# Mutating a minibinder against a SiaC family protein

The target was a SiaC family regulatory phosphoprotein domain-containing protein from Spirochaetota.

Target sequence: MIDIQPTATSPRVYFKEHTLSIEGESYPENSFAFYKPLLEWFASEFPQWDKFELHLRINYMNSSSVKCLLDILNILEKAHQSGKTIKVIWFYEKDNNRSFELAEEFQEDLELPFEISAE

Starting binder: QRRSPSEKALRRFRSDFSDDLRLELFFSKLRDVSPSTLEKFLKILKKQFKGFLNVVYRDFSIEERAEAIRAFRAFLRRARRAVEAFREARRQ

Predicted structure:
């Protein structure tokens, strides 16, 4: 079970039911180390799930975090193309244009259902 | 207490770019991505850097500005070389 507590530079990451949630800002000094256990879960445990949602509440990501999220989204896109029920929802604060614009860039060219929702 | 904007911006910058070993590790990870993923990554990064330049101009010293811009340009050049190398390998 994934439940990573947030720090000043890294998001909270938790899995509940069929939904993985990543919340907060992401600029840890070693993003690859931070995201490694999550990517390992996607390699070993995710394949058994036929339905999966990713919920994102992110206001900033450093370069290495962006790369890690792109890796996760590519895994989800391949799962969607193979027939799994996949959905991504990016939640942004209504006055946060930066988060919205970041979400649009990640959404571009993905076929999986990807919703960008104000809260 | 709240962090000042320039302190936070500098910490964000340094989380990726503060030393050569960290940059070497980062570029080793970029060599394994597909060209389309790398192109999307570069697009996102350039957009974020434009926002970062406003903070660099307002809050960084002349020396810090030069360092940040040099590091980012070097980073982009190395990322492009990784894309080119990946495309070359796929042709073979």
């Amino acid at each position: 079970m994934i439940d990573i507590q947030p720090t000043a530079t890294s998001p909270r990451v938790y899995f509940k039911e069929h939904t993985l949630s990543i919340e907060g800002e992401s600029y840890p000094e070693n993003s690859f180390a931070f995201y490694k256990p999550l990517l390992e879960w996607f390699a070993s445990e995710f394949p058994q799930w036929d339905k999966f949602e990713l919920h994102l509440r992110i206001n900033y990501m450093n370069s290495s975090s962006v790369k890690c999220l792109l890796d996760i989204l590519n895994i989800l896109e391949k799962a969607h193309q193979s027939g799994k029920t996949i959905k991504v929802i990016w939640f942004y604060e209504k006055d946060n244009n930066r988060s919205f614009e970041l979400a649009e860039e990640f959404q571009e060219d993905l076929e999986l259902p990807f919703e960008i929702s104000a809260e | 207490q709240r962090r000042s904007p320039s302190e936070k911006a500098l910490r964000r910058f340094r989380s990726d770019f503060s030393d050569d070993l960290r940059l070497e590790l980062f570029f080793s990870k970029l060599r394994d991505v597909s060209p389309s993923t790398l192109e999307k990554f570069l697009k996102i990064l350039k957009k974020q850097f434009k926002g970062f330049l406003n903070v660099v101009y307002r809050d960084f010293s002349i020396e810090e500005r030069a360092e940040a811009i040099r590091a980012f340009r070097a980073f982009l050049r190395r990322a492009r070389r990784a894309v080119e190398a990946f495309r070359e390998a796929r042709r073979q």

None of these binders was made or assayed, so every structure and every effect on binding is a prediction.

## Design 1: F41N+F75Y

F41N+F75Y was far less likely to bind, by the model, than the starting binder, which remained the template (the best design so far). The binder's F41, in helix 3, had rested against the target's S63, V66, K67 and L70, while F75, in helix 4, only grazed S63. The mutant had no reliable pose. Small, polar asparagine probably could not cover this largely nonpolar patch, though the two mutations were not separated.

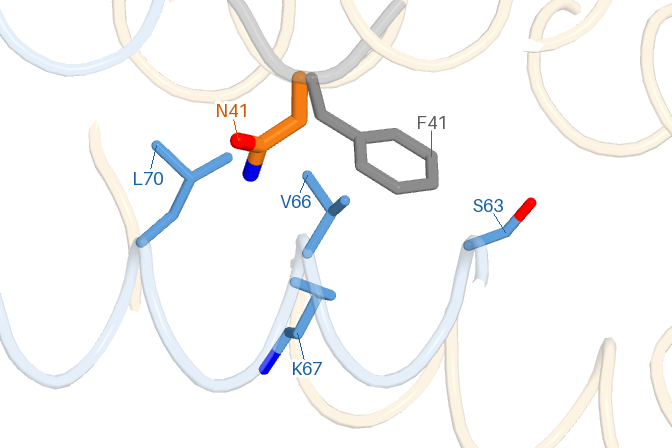
F41N laid onto the template's pose near target S63, V66, K67 and L70, with the old side chain gray, the new one orange and target residues blue. Here and below, any dashes link polar atoms that lie close in one sampled model; the description keeps to bonds found in a majority of the models.

## Design 2: S15N+F75W

By the score, S15N+F75W was far inferior to the template. In helix 1, S15 had touched the target's Y27 and hydrogen-bonded to N62; asparagine bonded to the Y27 backbone instead. W75 found no lasting contact, and the binder's D16 lost its hydrogen bonds to target S64. Disturbing this polar network may have been costly, but the bulky tryptophan could also have contributed.

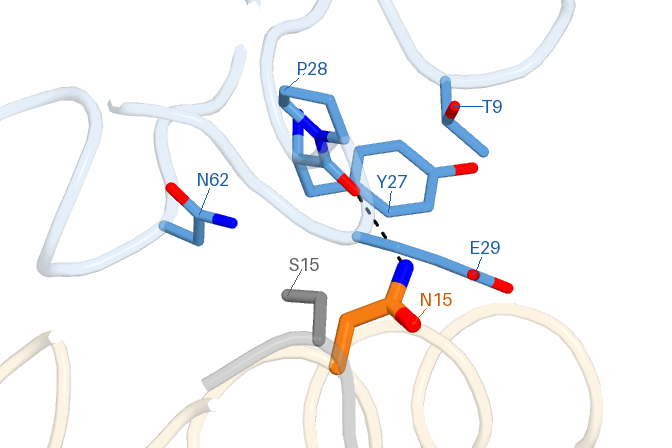
S15N beside target Y27, E29 and N62.

## Design 3: D16H+K40F+L45T

D16H+K40F+L45T left the binder much less likely to bind, by the model, and no dependable pose emerged. D16 had hydrogen-bonded to the target's S63 and S64, a natural role for a carboxylate at the start of a helix. In helix 3, K40 had lain against target L70 and F106 and bonded to the backbone of F106 and E108, which a phenylalanine side chain cannot do. L45 had touched target S63. Any of these changes might have mattered.

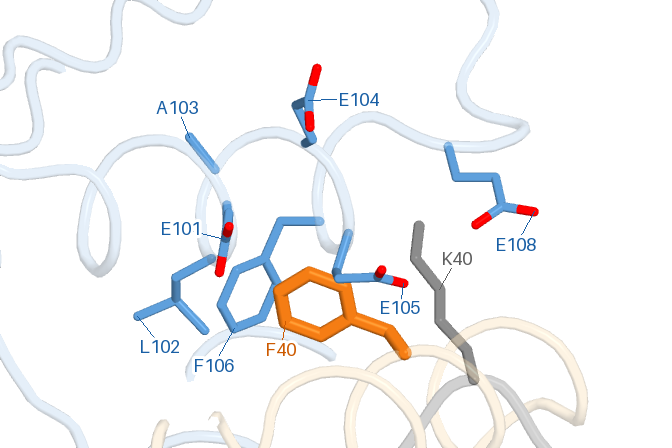
K40F overlaid on the template's pose near target E105, F106 and E108.

## Design 4: Q48S+F75L

The Q48S+F75L design was greatly inferior by the score. Q48, in helix 3, had hydrogen-bonded to the backbone of the target's M61, and serine was probably too short to do so. F75 hardly met the target, so replacing it may have affected the binder's own packing. The model could not place this variant with confidence, leaving both explanations open.

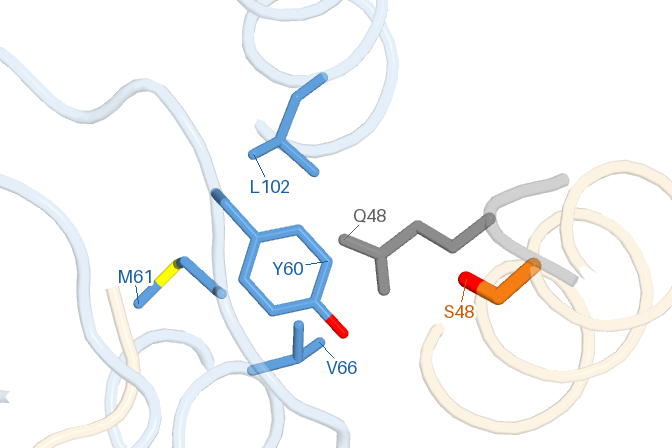
Q48S superimposed on the template's pose near target Y60 and M61.

## Design 5: R12A+I44E

With R12A+I44E, the model judged binding far less likely and found no convincing pose. R12, in helix 1, had formed a salt bridge with the target's E25 and leaned on Y27 and Y60, though it also lay near the like-charged R98. I44, in helix 3, had nestled against target V66, E105 and F106. Glutamate there would put a charge against nonpolar side chains and beside another acid, a plausible but unisolated cause.

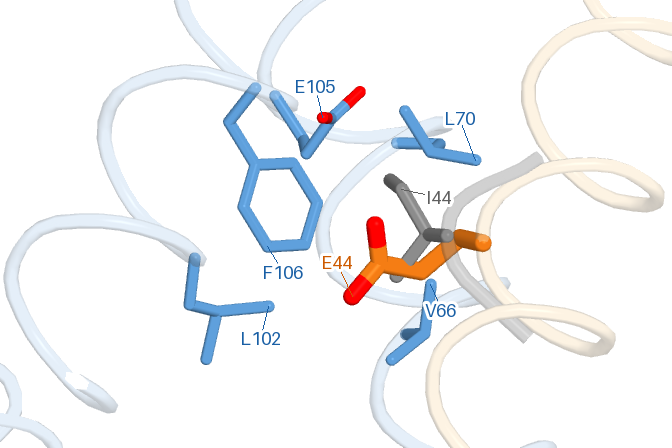
I44E placed on the template's pose among target V66, L70, E105 and F106.

## Design 6: R12Y+D16Q+Q48W

R12Y+D16Q+Q48W also proved far inferior by the score. Tyrosine removed the charge that had paired with the target's E25, glutamine replaced the short carboxylate at S63 and S64, and tryptophan put a large ring where Q48 had bonded to the M61 backbone. Without a trustworthy pose, the effects could not be told apart.

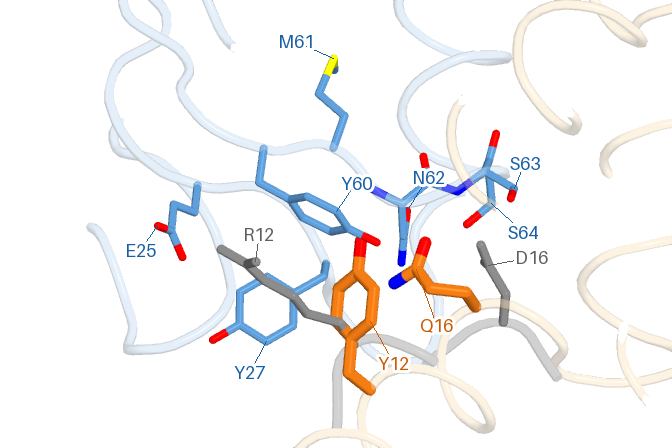
D16Q and R12Y laid onto the template's pose near target E25, Y27, S63 and S64.

## Design 7: F26L+K29Q

F26L+K29Q was far more likely to bind, by the model, and became the template. Both positions lay in helix 2 and stayed against the target's F32. L26 also kept the contact with S63 but gave up S64. Elsewhere, the binder's L30 reached target K67, I44 reached L70 and L45 reached V66, while R11 and S15 lost contacts around Y27 and N62. The smaller leucine may have let the helices settle closer, and glutamine removed a positive charge near target K67; neither was tried alone.

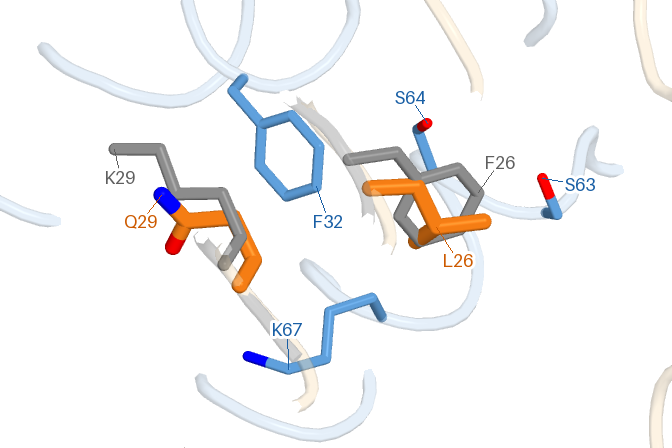
F26L and K29Q beside target F32, S63, S64 and K67.

## Design 8: R12M+F41Y+I44L

Against the new template, R12M+F41Y+I44L was far inferior by the score. M12 still touched the target's Y27 and Y60 but could not form the E25 salt bridge. Y41 added a hydrogen bond to the S63 backbone, yet both Y41 and L44 lost contact with L70. This suggested that the patch needed a close shape match, which even conservative mutations could spoil.

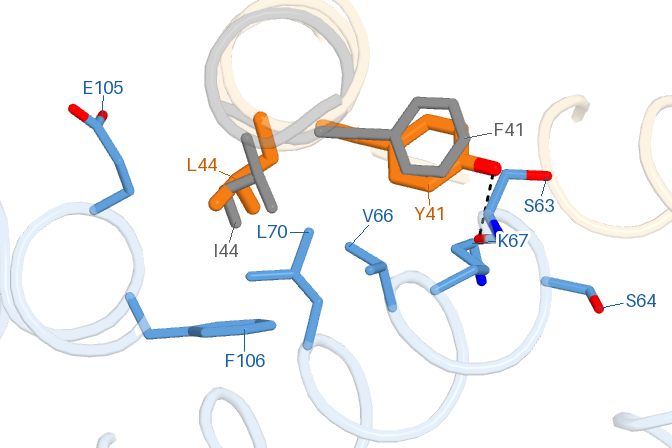
F41Y and I44L near target S63, V66, L70 and F106.

## Design 9: K8N+I44F+L45T

The model rated K8N+I44F+L45T much less likely to bind. In helix 1, N8 lost the lysine's salt bridge to the target's E25. F44 reached target L102 in addition to the isoleucine's partners, but T45 lost V66 and only brushed S63. The binder's F41 also came away from V66 and L70, and K40 from F106. The larger ring may have displaced its neighbors while threonine supplied less nonpolar surface.

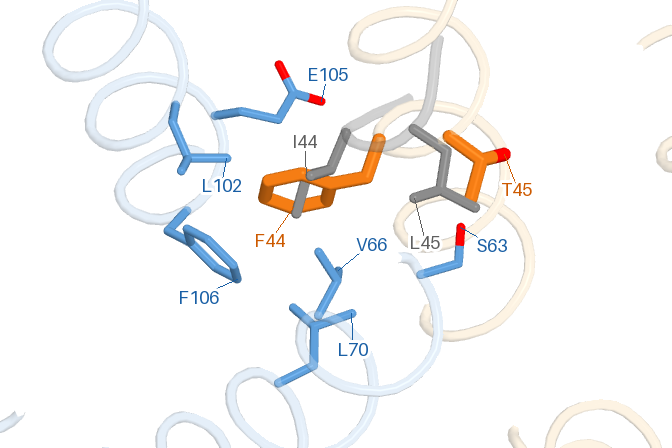
I44F and L45T near target S63, V66, L102 and F106.

## Design 10: R22S+L45I

R22S+L45I was inferior by the score. R22, in helix 2, had only skimmed the target's E29, N62 and S64 in this template; serine made a hydrogen bond to the E29 backbone. I45 kept leucine's contacts with target S63 and V66, while the binder's K47 lost E101. Removing a positive charge near E29 may have hurt, but the contacts offered no clear explanation.

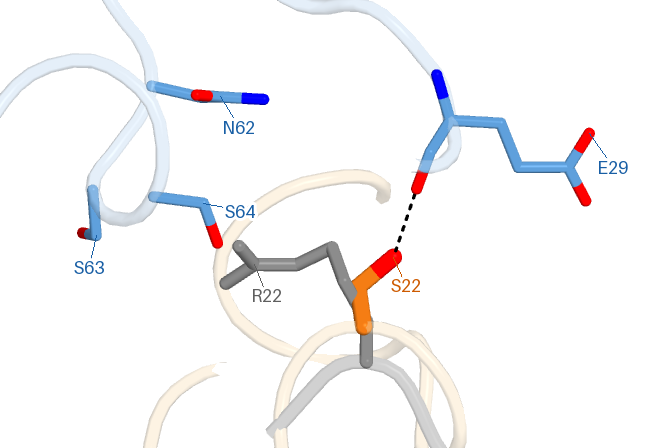
R22S near target E29, N62 and S64.

## Design 11: Q29N+G51L

Q29N+G51L made the binder more likely to bind, by the model, and was carried forward as the template. N29 stayed on the target's F32 and gained a backbone hydrogen bond to K67. Glycine 51, in helix 3, had offered no side chain, whereas leucine lay against target R98 and E101, whose carbon stems can support nonpolar packing. Leucine also favors a helix more than glycine does. The binder's K47 gained a salt bridge to target E101, although it and K43 lost theirs to E105. Either mutation could have brought the gain.

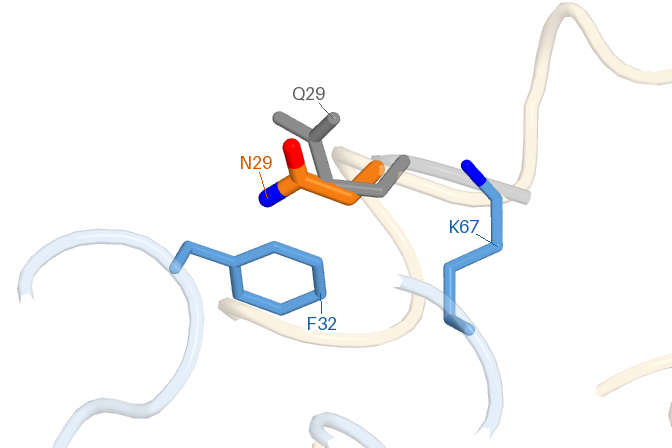
Q29N beside target F32 and K67.

## Design 12: R12Y+F75Y

By the score, R12Y+F75Y fell far below the template. Y12 kept the contacts with the target's Y27 and Y60 and exchanged the E25 salt bridge for a hydrogen bond. Y75 touched and hydrogen-bonded to target S63, where phenylalanine had made no stable contact. The contacts did not account for so large a drop, and an added hydrogen bond was evidently no guarantee of improvement.

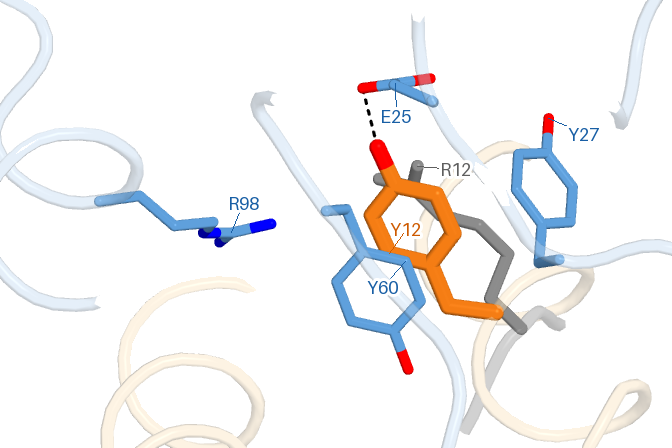
R12Y among target E25, Y27, Y60 and R98.

## Design 13: S4A+R12A+R22K

S4A+R12A+R22K was superior by the score and took over as the template. A4, in the binder's opening loop, just grazed the target's R98. A12 kept Y27 but lost E25 and Y60, and K22 formed a salt bridge with E29, which arginine had merely touched. The loop also engaged: R3 formed a salt bridge with target E93, and the S6 backbone bonded to E25. Shortening residue 12 may have made room for this, though no mutation was isolated. Since R12A was tolerated here, I44E became the likelier culprit in design 5.

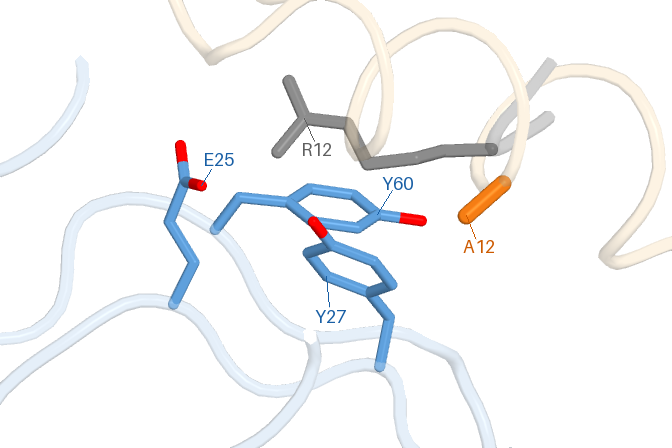
R12A near target E25, Y27 and Y60.

## Design 14: A12K+V55E

Adding A12K+V55E made binding less likely, by the model. K12 restored the salt bridge to the target's E25 and the contact with Y60. E55, in helix 3, touched target R98, which valine had not steadily reached. However, the binder's R3 and S6 lost their links to E93 and E25, so the lysine may have competed with the opening loop.

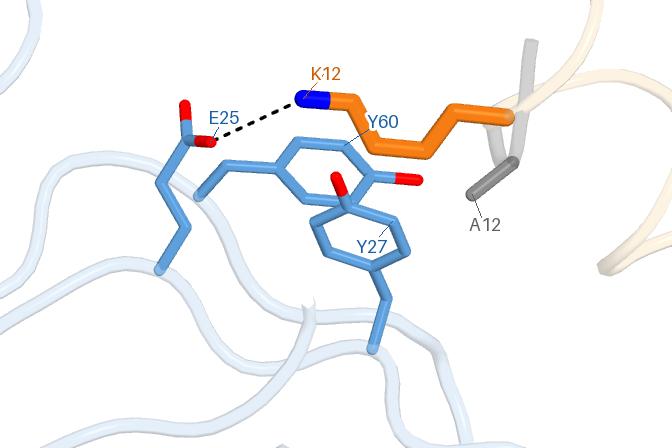
A12K beside target E25, Y27 and Y60.

## Design 15: A12K+V33W

A12K+V33W came out inferior by the score. This time K12 touched only the target's Y27, as alanine had. V33, in the loop after helix 2, had scarcely met target K67; tryptophan covered K67 and L70 and hydrogen-bonded to D71. These added contacts left the decline unexplained.

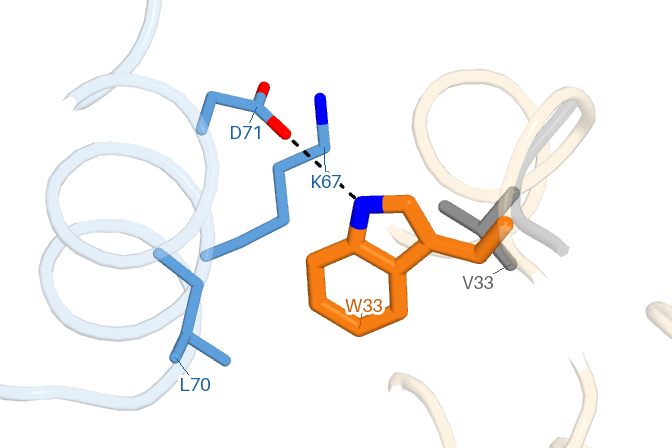
V33W against target K67, L70 and D71.

## Design 16: A12K+F52N+E84A

A12K+F52N+E84A was far less likely to bind, by the model, and lacked a credible pose. A12 had touched the target's Y27, and F52, in helix 3, had lain against R98, where an aromatic ring suits arginine's flat, charged group. E84, in helix 4, had no persistent target contact. Because the other A12K designs declined less, losing the ring was a reasonable suspect, although E84A could not be excluded.

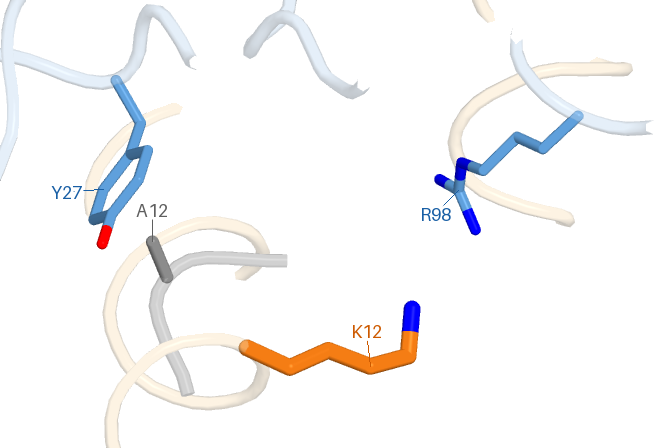
A12K overlaid on the template's pose with target Y27 and R98.

## The best design and what the target wants

Design 13 was the best overall, far superior to the start by the score, with a confidently predicted interface. It carried S4A+R12A+R22K+F26L+K29N+G51L.

Final binder: QRRAPSEKALRAFRSDFSDDLKLELLFSNLRDVSPSTLEKFLKILKKQFKLFLNVVYRDFSIEERAEAIRAFRAFLRRARRAVEAFREARRQ

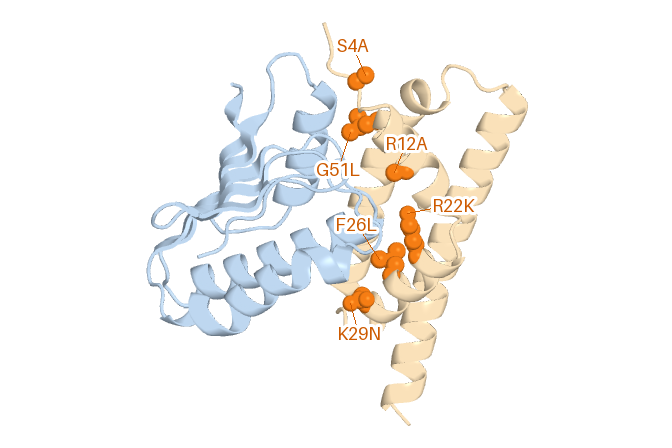
The final complex, with the target pale blue, the binder pale orange and side chains that differ from the start as orange spheres.

The predictions favored a closely fitted nonpolar center on helix 3, with the binder's F41, I44 and L45 covering the target's S63, V66, L70 and F106. Leucine at 26 and a neutral amide at 29 suited target F32, while L51 and F52 extended the packing to R98.

Around that center, the preferred designs kept specific polar partners: the binder's D16 for target S63, Q48 for the M61 backbone and K40 for the backbone of F106 and E108. Binder lysines at 22, 43 and 47 paired with target E29, E108 and E101. A small residue at 12, against target Y27, went with an opening loop that reached E25 and E93.

The predictions argued against polar or reshaped side chains at binder positions 41, 44 and 45, against replacing D16, K40, Q48, F52 or the largely noncontacting F75, and against lysine at 12 with the loop engaged. Every design combined mutations, so these preferences remained inferences from the combinations tried.